# Interface replacements in an antibody Fv against a DUF1858 protein

The target was a DUF1858 domain-containing protein from Bacillota: MSKIIDLSKTVYEICTEDSKVIDIMRELGFEGITNPGMLNTAGRFMTLPKGAAMKKISLDKLKEGFESKGYQVKE

The starting Fv (each chain numbered sequentially, with H: marking heavy, L: light and no prefix the target) was: VH: QVQLVQSGAEVKKPGASVKVSCKASGYTFTSNIMHWVRQAPGQGLEWMGYIEPKNGNTKYAQNFQDRVTMTRDTSISTAYMELSRLRSDDTAVYYCAREADPGKNKLGLDYWGQGTTVTVSS VL: DIVMSQSPSSLSASVGDRVTITCKSSQSVYQSLLDKNFLAWYQQKPGKSPKLLIYWADKLESGVPDRFSGSGSGTDFTLTISSLQPEDFATYYCQQLYSTYTFGQGTKLEIK

Predicted starting complex, target first:
């Protein structure tokens, strides 16, 4: 049964709703934002598409990364 | 328009507990974190903690960690703060205050309740 | 906890004066990823609830007169009232929202 990653939510919301997401985000290049201090500040104001654009990470690569771990990605 | 309406004044004896309510209207209650802040007579503002109404998660100031409980009932858009083992220096006005929505790129406590006076006396 | 220290504790000033109030934090409240300072200023009049004036250290909340301004970064912050009005008689608080959400002790502004 697929879990859902809603791209309209903040990084904070996604990571606190499902802590396994933290490890996936680290694998995808979002190491800094997943630190507790960063998550509680920057993470409350950032979405994954916005973070991907800032770090020049493909949104398609992001979606594929979550899908490979059994998630459904919802825009 | 956003409004936070708090329960009425309370008079308590030392050792008792008090539970203050804060009913929200004019916005989606689960969209914003709700803070509790108190102010003793003639004193400054003291942050007590917050609750995330969406999930019920809380964070408490260290000084209140052992005595405060924050809850909410999303069906009636109401937040609660309960302070136990009251003592005379808990006499204060207690405010609920809404944190601005991060999705609107704002910061701060943008709407406040009218305050609830709690008096603790023997 | 991040300690917020305001200066002065109180002051008296005349209508038309320029007033500055400072706030220092014991740790930086600047988030470099966002390029934002997690600092807000509030005004509280006697018997009333606090009112948000400034957020992100330097952004005016809607409906706040433009004689109010905020500045500073990291640990040192200033609230300025460029031309004091009679209705500005109040107590002013800074608050950091970086961690544990602490307030400064307040600055009481009295109009001469």
């Amino acid at each position: 049964m697929s879990k859902i990653i809603d791209l309209s939510k903040t990084v904070y919301e996604i990571c606190t709703e499902d802590s396994k997401v933290i490890d996936i985000m680290r694998e995808l290049g979002f190491e800094g934002i997943t630190n507790p201090g960063m998550l509680n500040t920057a993470g409350r104001f950032m979405t994954l598409p916005k973070g991907a654009a800032m770090k020049k990470i493909s949104l398609d690569k992001l979606k594929e990364g979550f899908e490979s771990k059994g998630y459904q990605v919802k825009e | 328009q956003v409004q936070l309406v708090q329960s009425g004044a309370e008079v308590k004896k030392p050792g008792a507990s008090v539970k203050v309510s804060c009913k929200a209207s004019g916005y989606t209650f689960t969209s914003n974190i709700m803070h509790w802040v108190r102010q003793a007579p003639g004193q400054g503002l003291e942050w007590m903690g917050y609750i995330e109404p969406k999930n019920g998660n809380t964070k408490y100031a260290q000084n209140f960690q052992d005595r405060v409980t924050m809850t909410r009932d999303t069906s009636i858009s109401t937040a609660y703060m309960e302070l136990s083992r009251l003592r005379s220096d808990d006499t204060a006005v207690y405010y609920c205050a809404r944190e601005a929505d991060p999705g609107k790129n704002k910061l701060g406590l943008d709407y406040w309740g009218q305050g609830t006076t709690v008096t603790v006396s023997s | 906890d991040i300690v917020m220290s305001q200066s002065p504790s109180s002051l008296s000033a005349s209508v038309g004066d320029r007033v500055t109030i400072t706030c220092k934090s014991s740790q930086s409240v600047y988030q470099s990823l966002l390029d934002k300072n997690f600092l807000a200023w509030y005004q509280q009049k006697p018997g009333k609830s606090p009112k948000l004036l400034i957020y992100w250290a330097d952004k005016l909340e809607s409906g706040v007169p433009d004689r109010f301004s905020g500045s500073g970064s990291g640990t040192d912050f200033t609230l300025t009232i460029s031309s004091l009005q009679p209705e500005d008689f109040a107590t002013y608080y800074c608050q950091q929202l970086y961690s544990t959400y602490t307030f400064g002790q307040g600055t009481k502004l009295e109009i001469k």

Structures and outcomes alike came from computer prediction, and nothing was measured at the bench.

## L:Ser32 to Tyr and L:Tyr98 to Phe

Predicted affinity rose with this pair, which became the working design. In CDR-L1, L:Ser32 had made no steady contact, whereas the larger tyrosine reached the target's Met38, a good hydrophobic partner for a ring. In CDR-L3, L:Phe98 rested against Thr41 as the tyrosine had. The new Met38 contact was the likelier cause, though this candidate alone could not establish that.

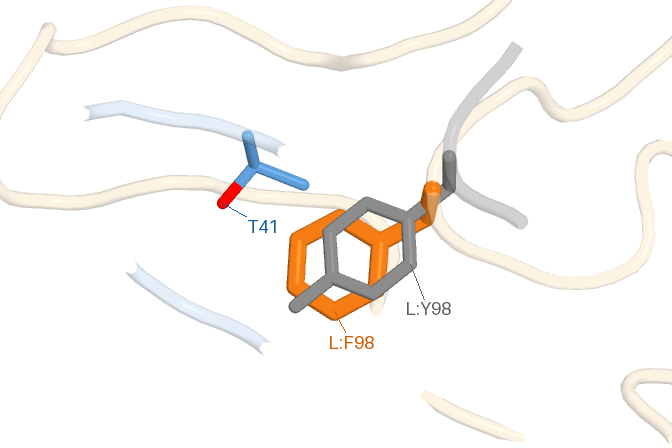
L:Tyr98 to Phe beside Thr41, with the old side chain gray, the new one orange and the target blue. The close-ups each come from a single predicted structure, whose polar contacts are dashed; the text follows the consensus of the predictions, so the two can differ.

## L:Leu33 to Gly and L:Phe38 to Asn

These CDR-L1 replacements were predicted to be strongly deleterious. L:Leu33 had covered Met38 and Ala42, and L:Phe38 had lain against Thr41 and Phe45. Without them, the Fv could not be placed reliably. Glycine has no side chain and asparagine is small and polar, so the pair probably stripped away too much hydrophobic surface.

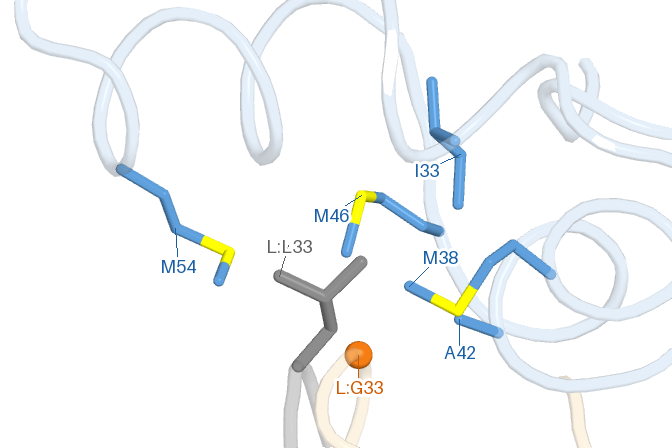
L:Leu33 to Gly, overlaid on the earlier pose near target Met38, Ala42 and Met46.

## H:Lys106 to Leu

This CDR-H3 replacement was predicted to be neutral and was not kept. Lysine and leucine both merely grazed Phe45, which suggested that the position was too peripheral for extra hydrophobicity to pay off.

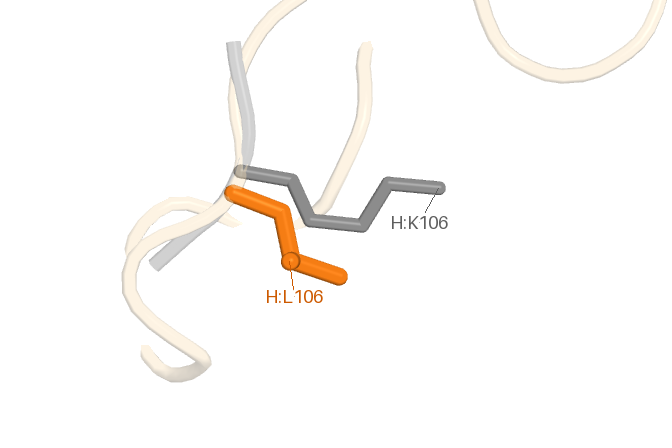
H:Lys106 to Leu, with no target residue near enough to be drawn.

## H:Glu52 to Leu and L:Gln31 to Ala

Predicted affinity fell sharply, and no trustworthy binding mode emerged. H:Glu52 in CDR-H2 had leaned on Tyr12, hydrogen-bonded to it and formed a salt bridge with Arg44. L:Gln31 in CDR-L1 had hydrogen-bonded to Thr41 while touching Met38 and Ala42. Neither new side chain could supply those polar interactions, a plausible explanation that left each replacement's share unknown.

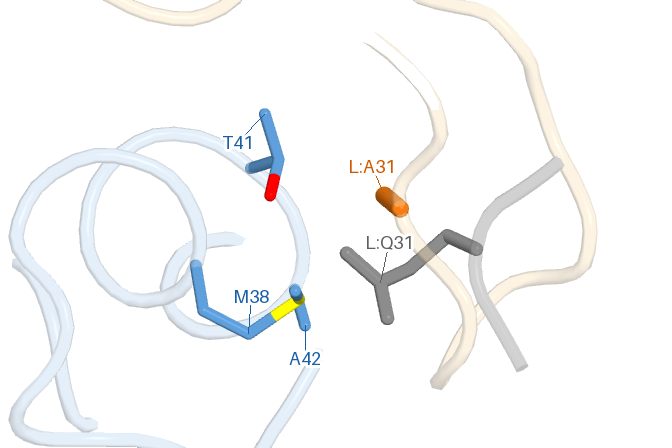
L:Gln31 to Ala beside Met38, Thr41 and Ala42.

## L:Phe38 to Tyr

Adding this one hydroxyl made predicted affinity fall steeply. The phenylalanine had fitted against Thr41 and Phe45, but the tyrosine candidate had no dependable placement. The site may have lacked room for the hydroxyl, or buried it without a hydrogen-bond partner.

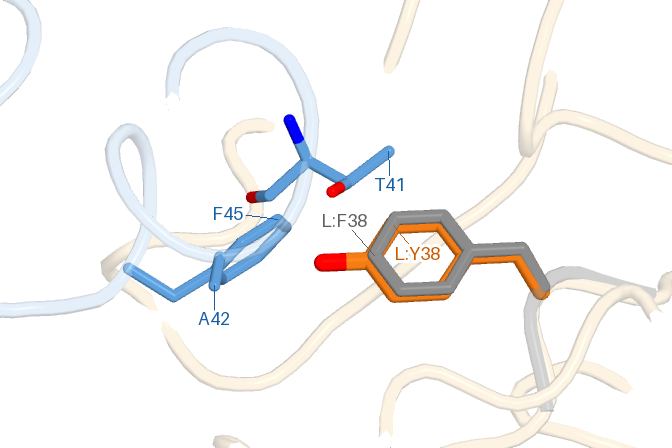
L:Phe38 to Tyr, overlaid on the earlier pose with Thr41, Ala42 and Phe45.

## H:Asp101 to Thr and H:Pro102 to Ile

Together, these CDR-H3 replacements were predicted to be deleterious. Neither residue at H:101 touched the target consistently. H:Pro102 had sat against Phe45, while isoleucine settled against Arg44 instead. Losing proline's contact with the ring, or its restraint on the backbone, could have been responsible, as could an indirect effect of removing the aspartate.

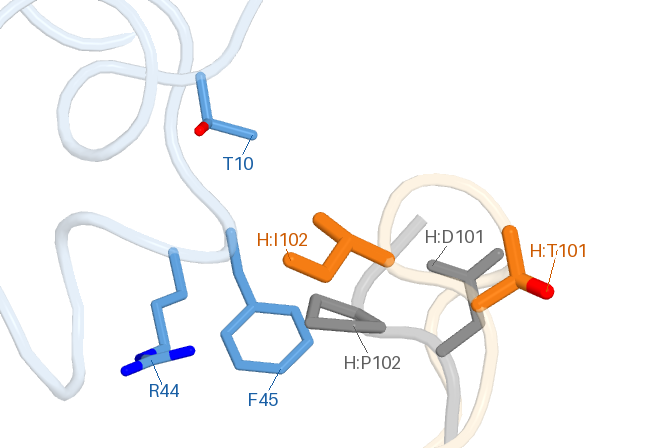
H:Asp101 to Thr and H:Pro102 to Ile near Thr10, Arg44 and Phe45.

## L:Phe98 to Tyr

Predicted affinity held steady on this reversion, and the working design kept phenylalanine. Either ring lay against Thr41, so this site apparently tolerated a hydroxyl, unlike L:38. Because the candidate differed from the start only by L:Tyr32, it also pointed to that tyrosine as the source of the earlier gain.

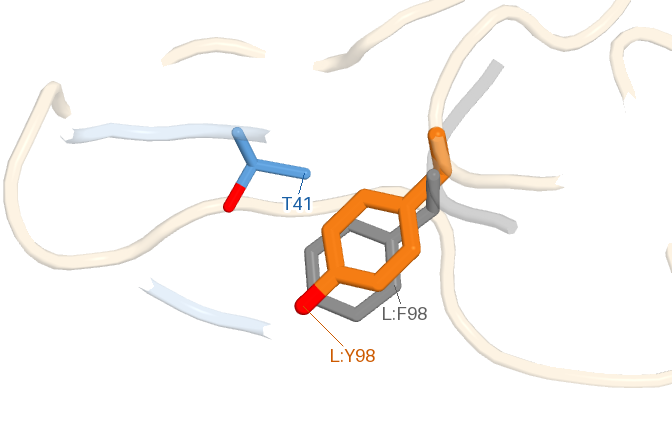
L:Phe98 to Tyr next to Thr41.

## H:Asn105 to Asp and L:Tyr32 to Ala

With this pair, predicted affinity fell. Alanine was too short to maintain the Met38 contact, and H:105 in CDR-H3 lost its faint touch on Phe45. Elsewhere, the salt bridge from H:Lys54 to Glu13 disappeared. The result fitted a useful role for L:Tyr32, although the added negative charge may also have mattered.

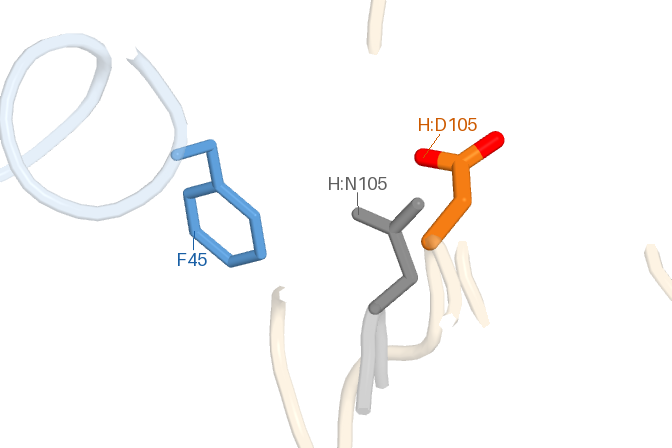
H:Asn105 to Asp near Phe45.

## H:Lys54 to Arg and L:Phe38 to Tyr

The combination was predicted to be severely deleterious. H:Lys54 in CDR-H2 had paired with Glu13, and L:Phe38 had met Thr41 and Phe45, but the new complex was too uncertain to read. Since L:Tyr38 alone had already caused a large drop, the candidate showed only that arginine did not rescue it.

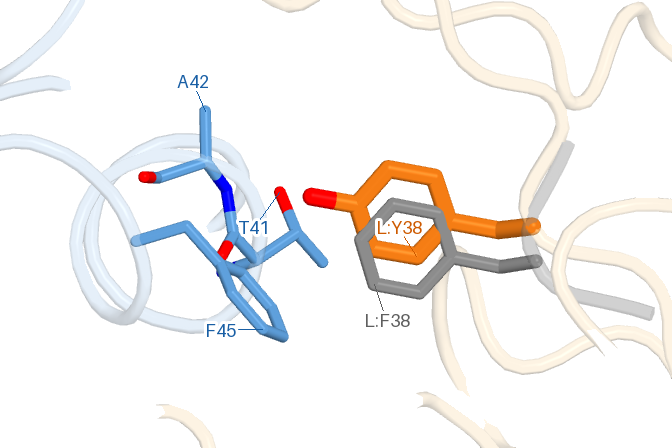
L:Phe38 to Tyr with Thr41, Ala42 and Phe45.

## H:Gly103 to Lys

Predicted affinity rose, and this CDR-H3 lysine joined the working design. Glycine had offered no lasting contact, whereas lysine stretched along Thr10 and formed a salt bridge with Glu13. It seemed to suit the spot by combining a long aliphatic stem for packing with a positive tip for the target's carboxylate.

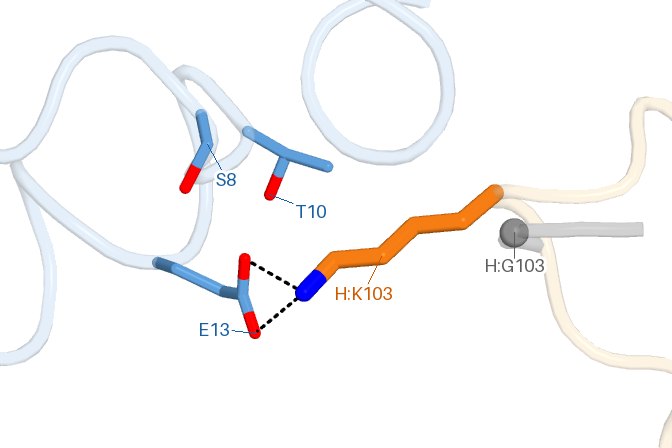
H:Gly103 to Lys beside Ser8, Thr10 and Glu13.

## L:Leu34 to Trp and L:Phe38 to Arg

A large fall in predicted affinity followed these CDR-L1 replacements. Both original residues had pressed against Phe45, with L:Leu34 also touching Ala42 and L:Phe38 touching Thr41. No convincing arrangement remained afterward. Tryptophan may have crowded the helix, and arginine may have put a charge into a largely nonpolar patch.

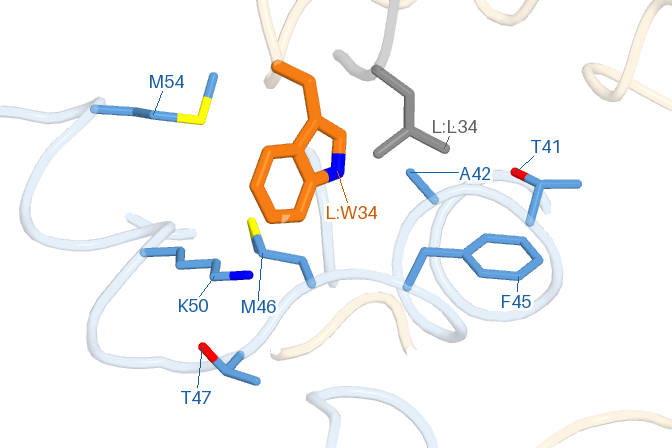
L:Leu34 to Trp among target residues including Ala42, Phe45 and Met46.

## H:Ile33 to Trp and L:Thr100 to Ser

This pair was predicted to be beneficial, and both replacements were carried forward. H:Ile33 in CDR-H1 had only brushed Arg44, while tryptophan lay against both Tyr12 and Arg44, as suits a broad ring beside aromatic and cationic groups. Arg44 also changed partners, giving up a hydrogen bond with H:Tyr50 and its salt bridge with H:Glu52 for a bridge with H:Glu99. Neither residue at L:100 in CDR-L3 made steady contact, so tryptophan was the likelier contributor, though it was not tested alone.

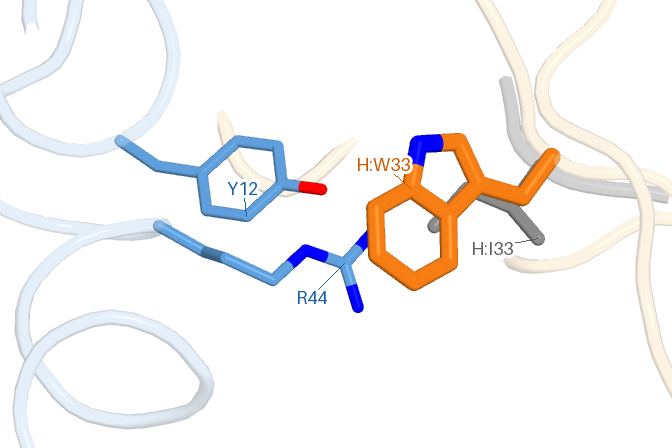
H:Ile33 to Trp with Tyr12 and Arg44.

## H:Glu52 to Ala and H:Pro102 to Lys

Predicted affinity fell for this candidate. Alanine gave up the glutamate's hydrogen bond and packing with Tyr12. H:Lys102 still touched Phe45, but brought a positive charge close to Arg44, against which proline had rested. H:Lys54 and H:Lys103 both lost their bridges to Glu13, with the former now near the like-charged Lys9 and the latter off Thr10. Lost anchoring and repulsion probably unsettled this side of the interface.

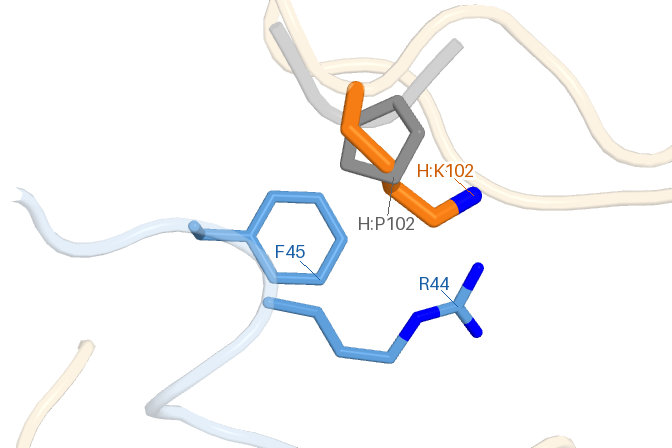
H:Pro102 to Lys beside Arg44 and Phe45.

## H:Trp33 to Asp and L:Leu33 to Phe

These replacements were predicted to be deleterious. Aspartate formed a salt bridge with Arg44, which left H:Glu99 and returned to H:Tyr50 and H:Glu52, but the tryptophan's packing was gone. L:Phe33 kept Met38 and Ala42 while trading Met54 for the target's Ile33 and Met46. The new charge pair may have been a poor substitute for the ring, or phenylalanine may have fitted less well than leucine.

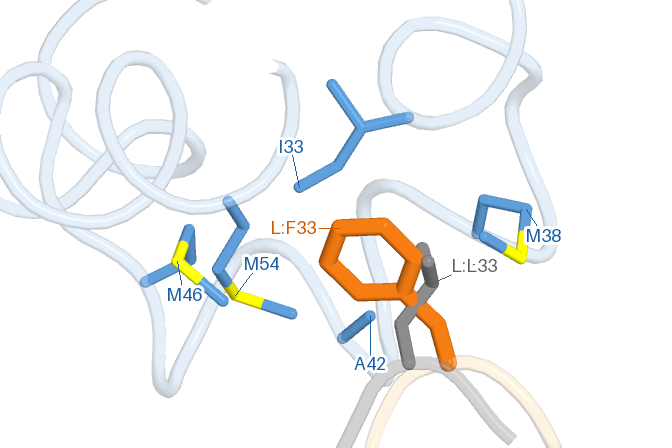
L:Leu33 to Phe among target Ile33, Met38, Ala42, Met46 and Met54.

## H:Trp33 to Glu and H:Glu52 to Met

Here predicted affinity fell a long way. H:Glu33 only skimmed Tyr12 and Arg44, which tryptophan had covered. H:Met52 still touched Tyr12 but lacked the hydrogen bond, and the bridge from H:Lys54 to Glu13 was also lost. Weakening both the aromatic and the polar hold on Tyr12 plausibly explained the size of the drop.

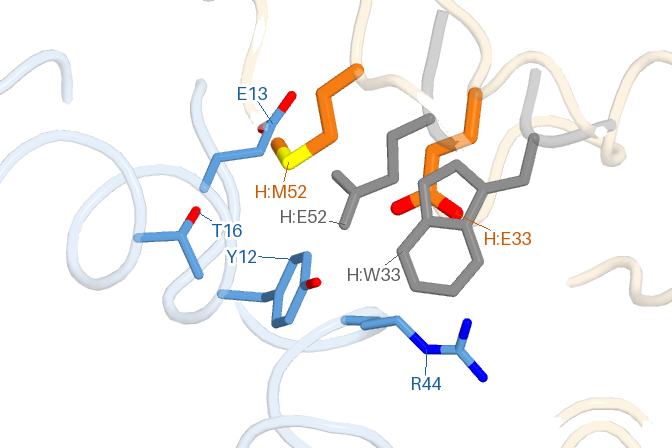
H:Trp33 to Glu and H:Glu52 to Met near Tyr12, Glu13, Thr16 and Arg44.

## The final design and what the target wanted

The best design overall came from the H:Ile33 to Trp and L:Thr100 to Ser candidate: VH: QVQLVQSGAEVKKPGASVKVSCKASGYTFTSNWMHWVRQAPGQGLEWMGYIEPKNGNTKYAQNFQDRVTMTRDTSISTAYMELSRLRSDDTAVYYCAREADPKKNKLGLDYWGQGTTVTVSS VL: DIVMSQSPSSLSASVGDRVTITCKSSQSVYQYLLDKNFLAWYQQKPGKSPKLLIYWADKLESGVPDRFSGSGSGTDFTLTISSLQPEDFATYYCQQLFSSYTFGQGTKLEIK

It also carried L:Ser32 to Tyr, L:Tyr98 to Phe and H:Gly103 to Lys. Its predicted affinity was far above that of the start, with moderate confidence in the modelled interface.

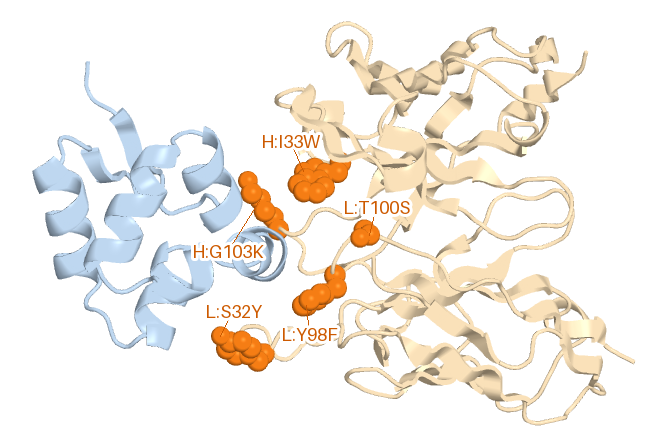
The final complex, with the target pale blue, the Fv pale orange and side chains differing from the start as orange spheres.

Along the helical face from Met38 to Phe45, the predictions favored a close-fitting, mostly hydrophobic light-chain surface. That meant tyrosine at L:32, leucines at L:33 and L:34, and L:Phe38 and L:Trp56 against Phe45, although L:Trp56 was never varied. Thr41 took a hydrogen bond from L:Gln31 and accepted either phenylalanine or tyrosine at L:98.

On the heavy chain, they favored a large aromatic at H:33 against Tyr12 and Arg44, a hydrogen-bonding glutamate at H:52, and proline at H:102. Complementary charges completed the site, with H:Glu99 facing Arg44 and lysines at H:54 and H:103 facing Glu13.

The clearest thing to avoid was a polar group at L:38, where even a hydroxyl was predicted to be very costly. Paired replacements also argued, less directly, against shrinking L:32 or L:33, enlarging L:34, removing the hydrogen bond to Tyr12, swapping H:Trp33 for an acid, or placing a positive charge beside Arg44.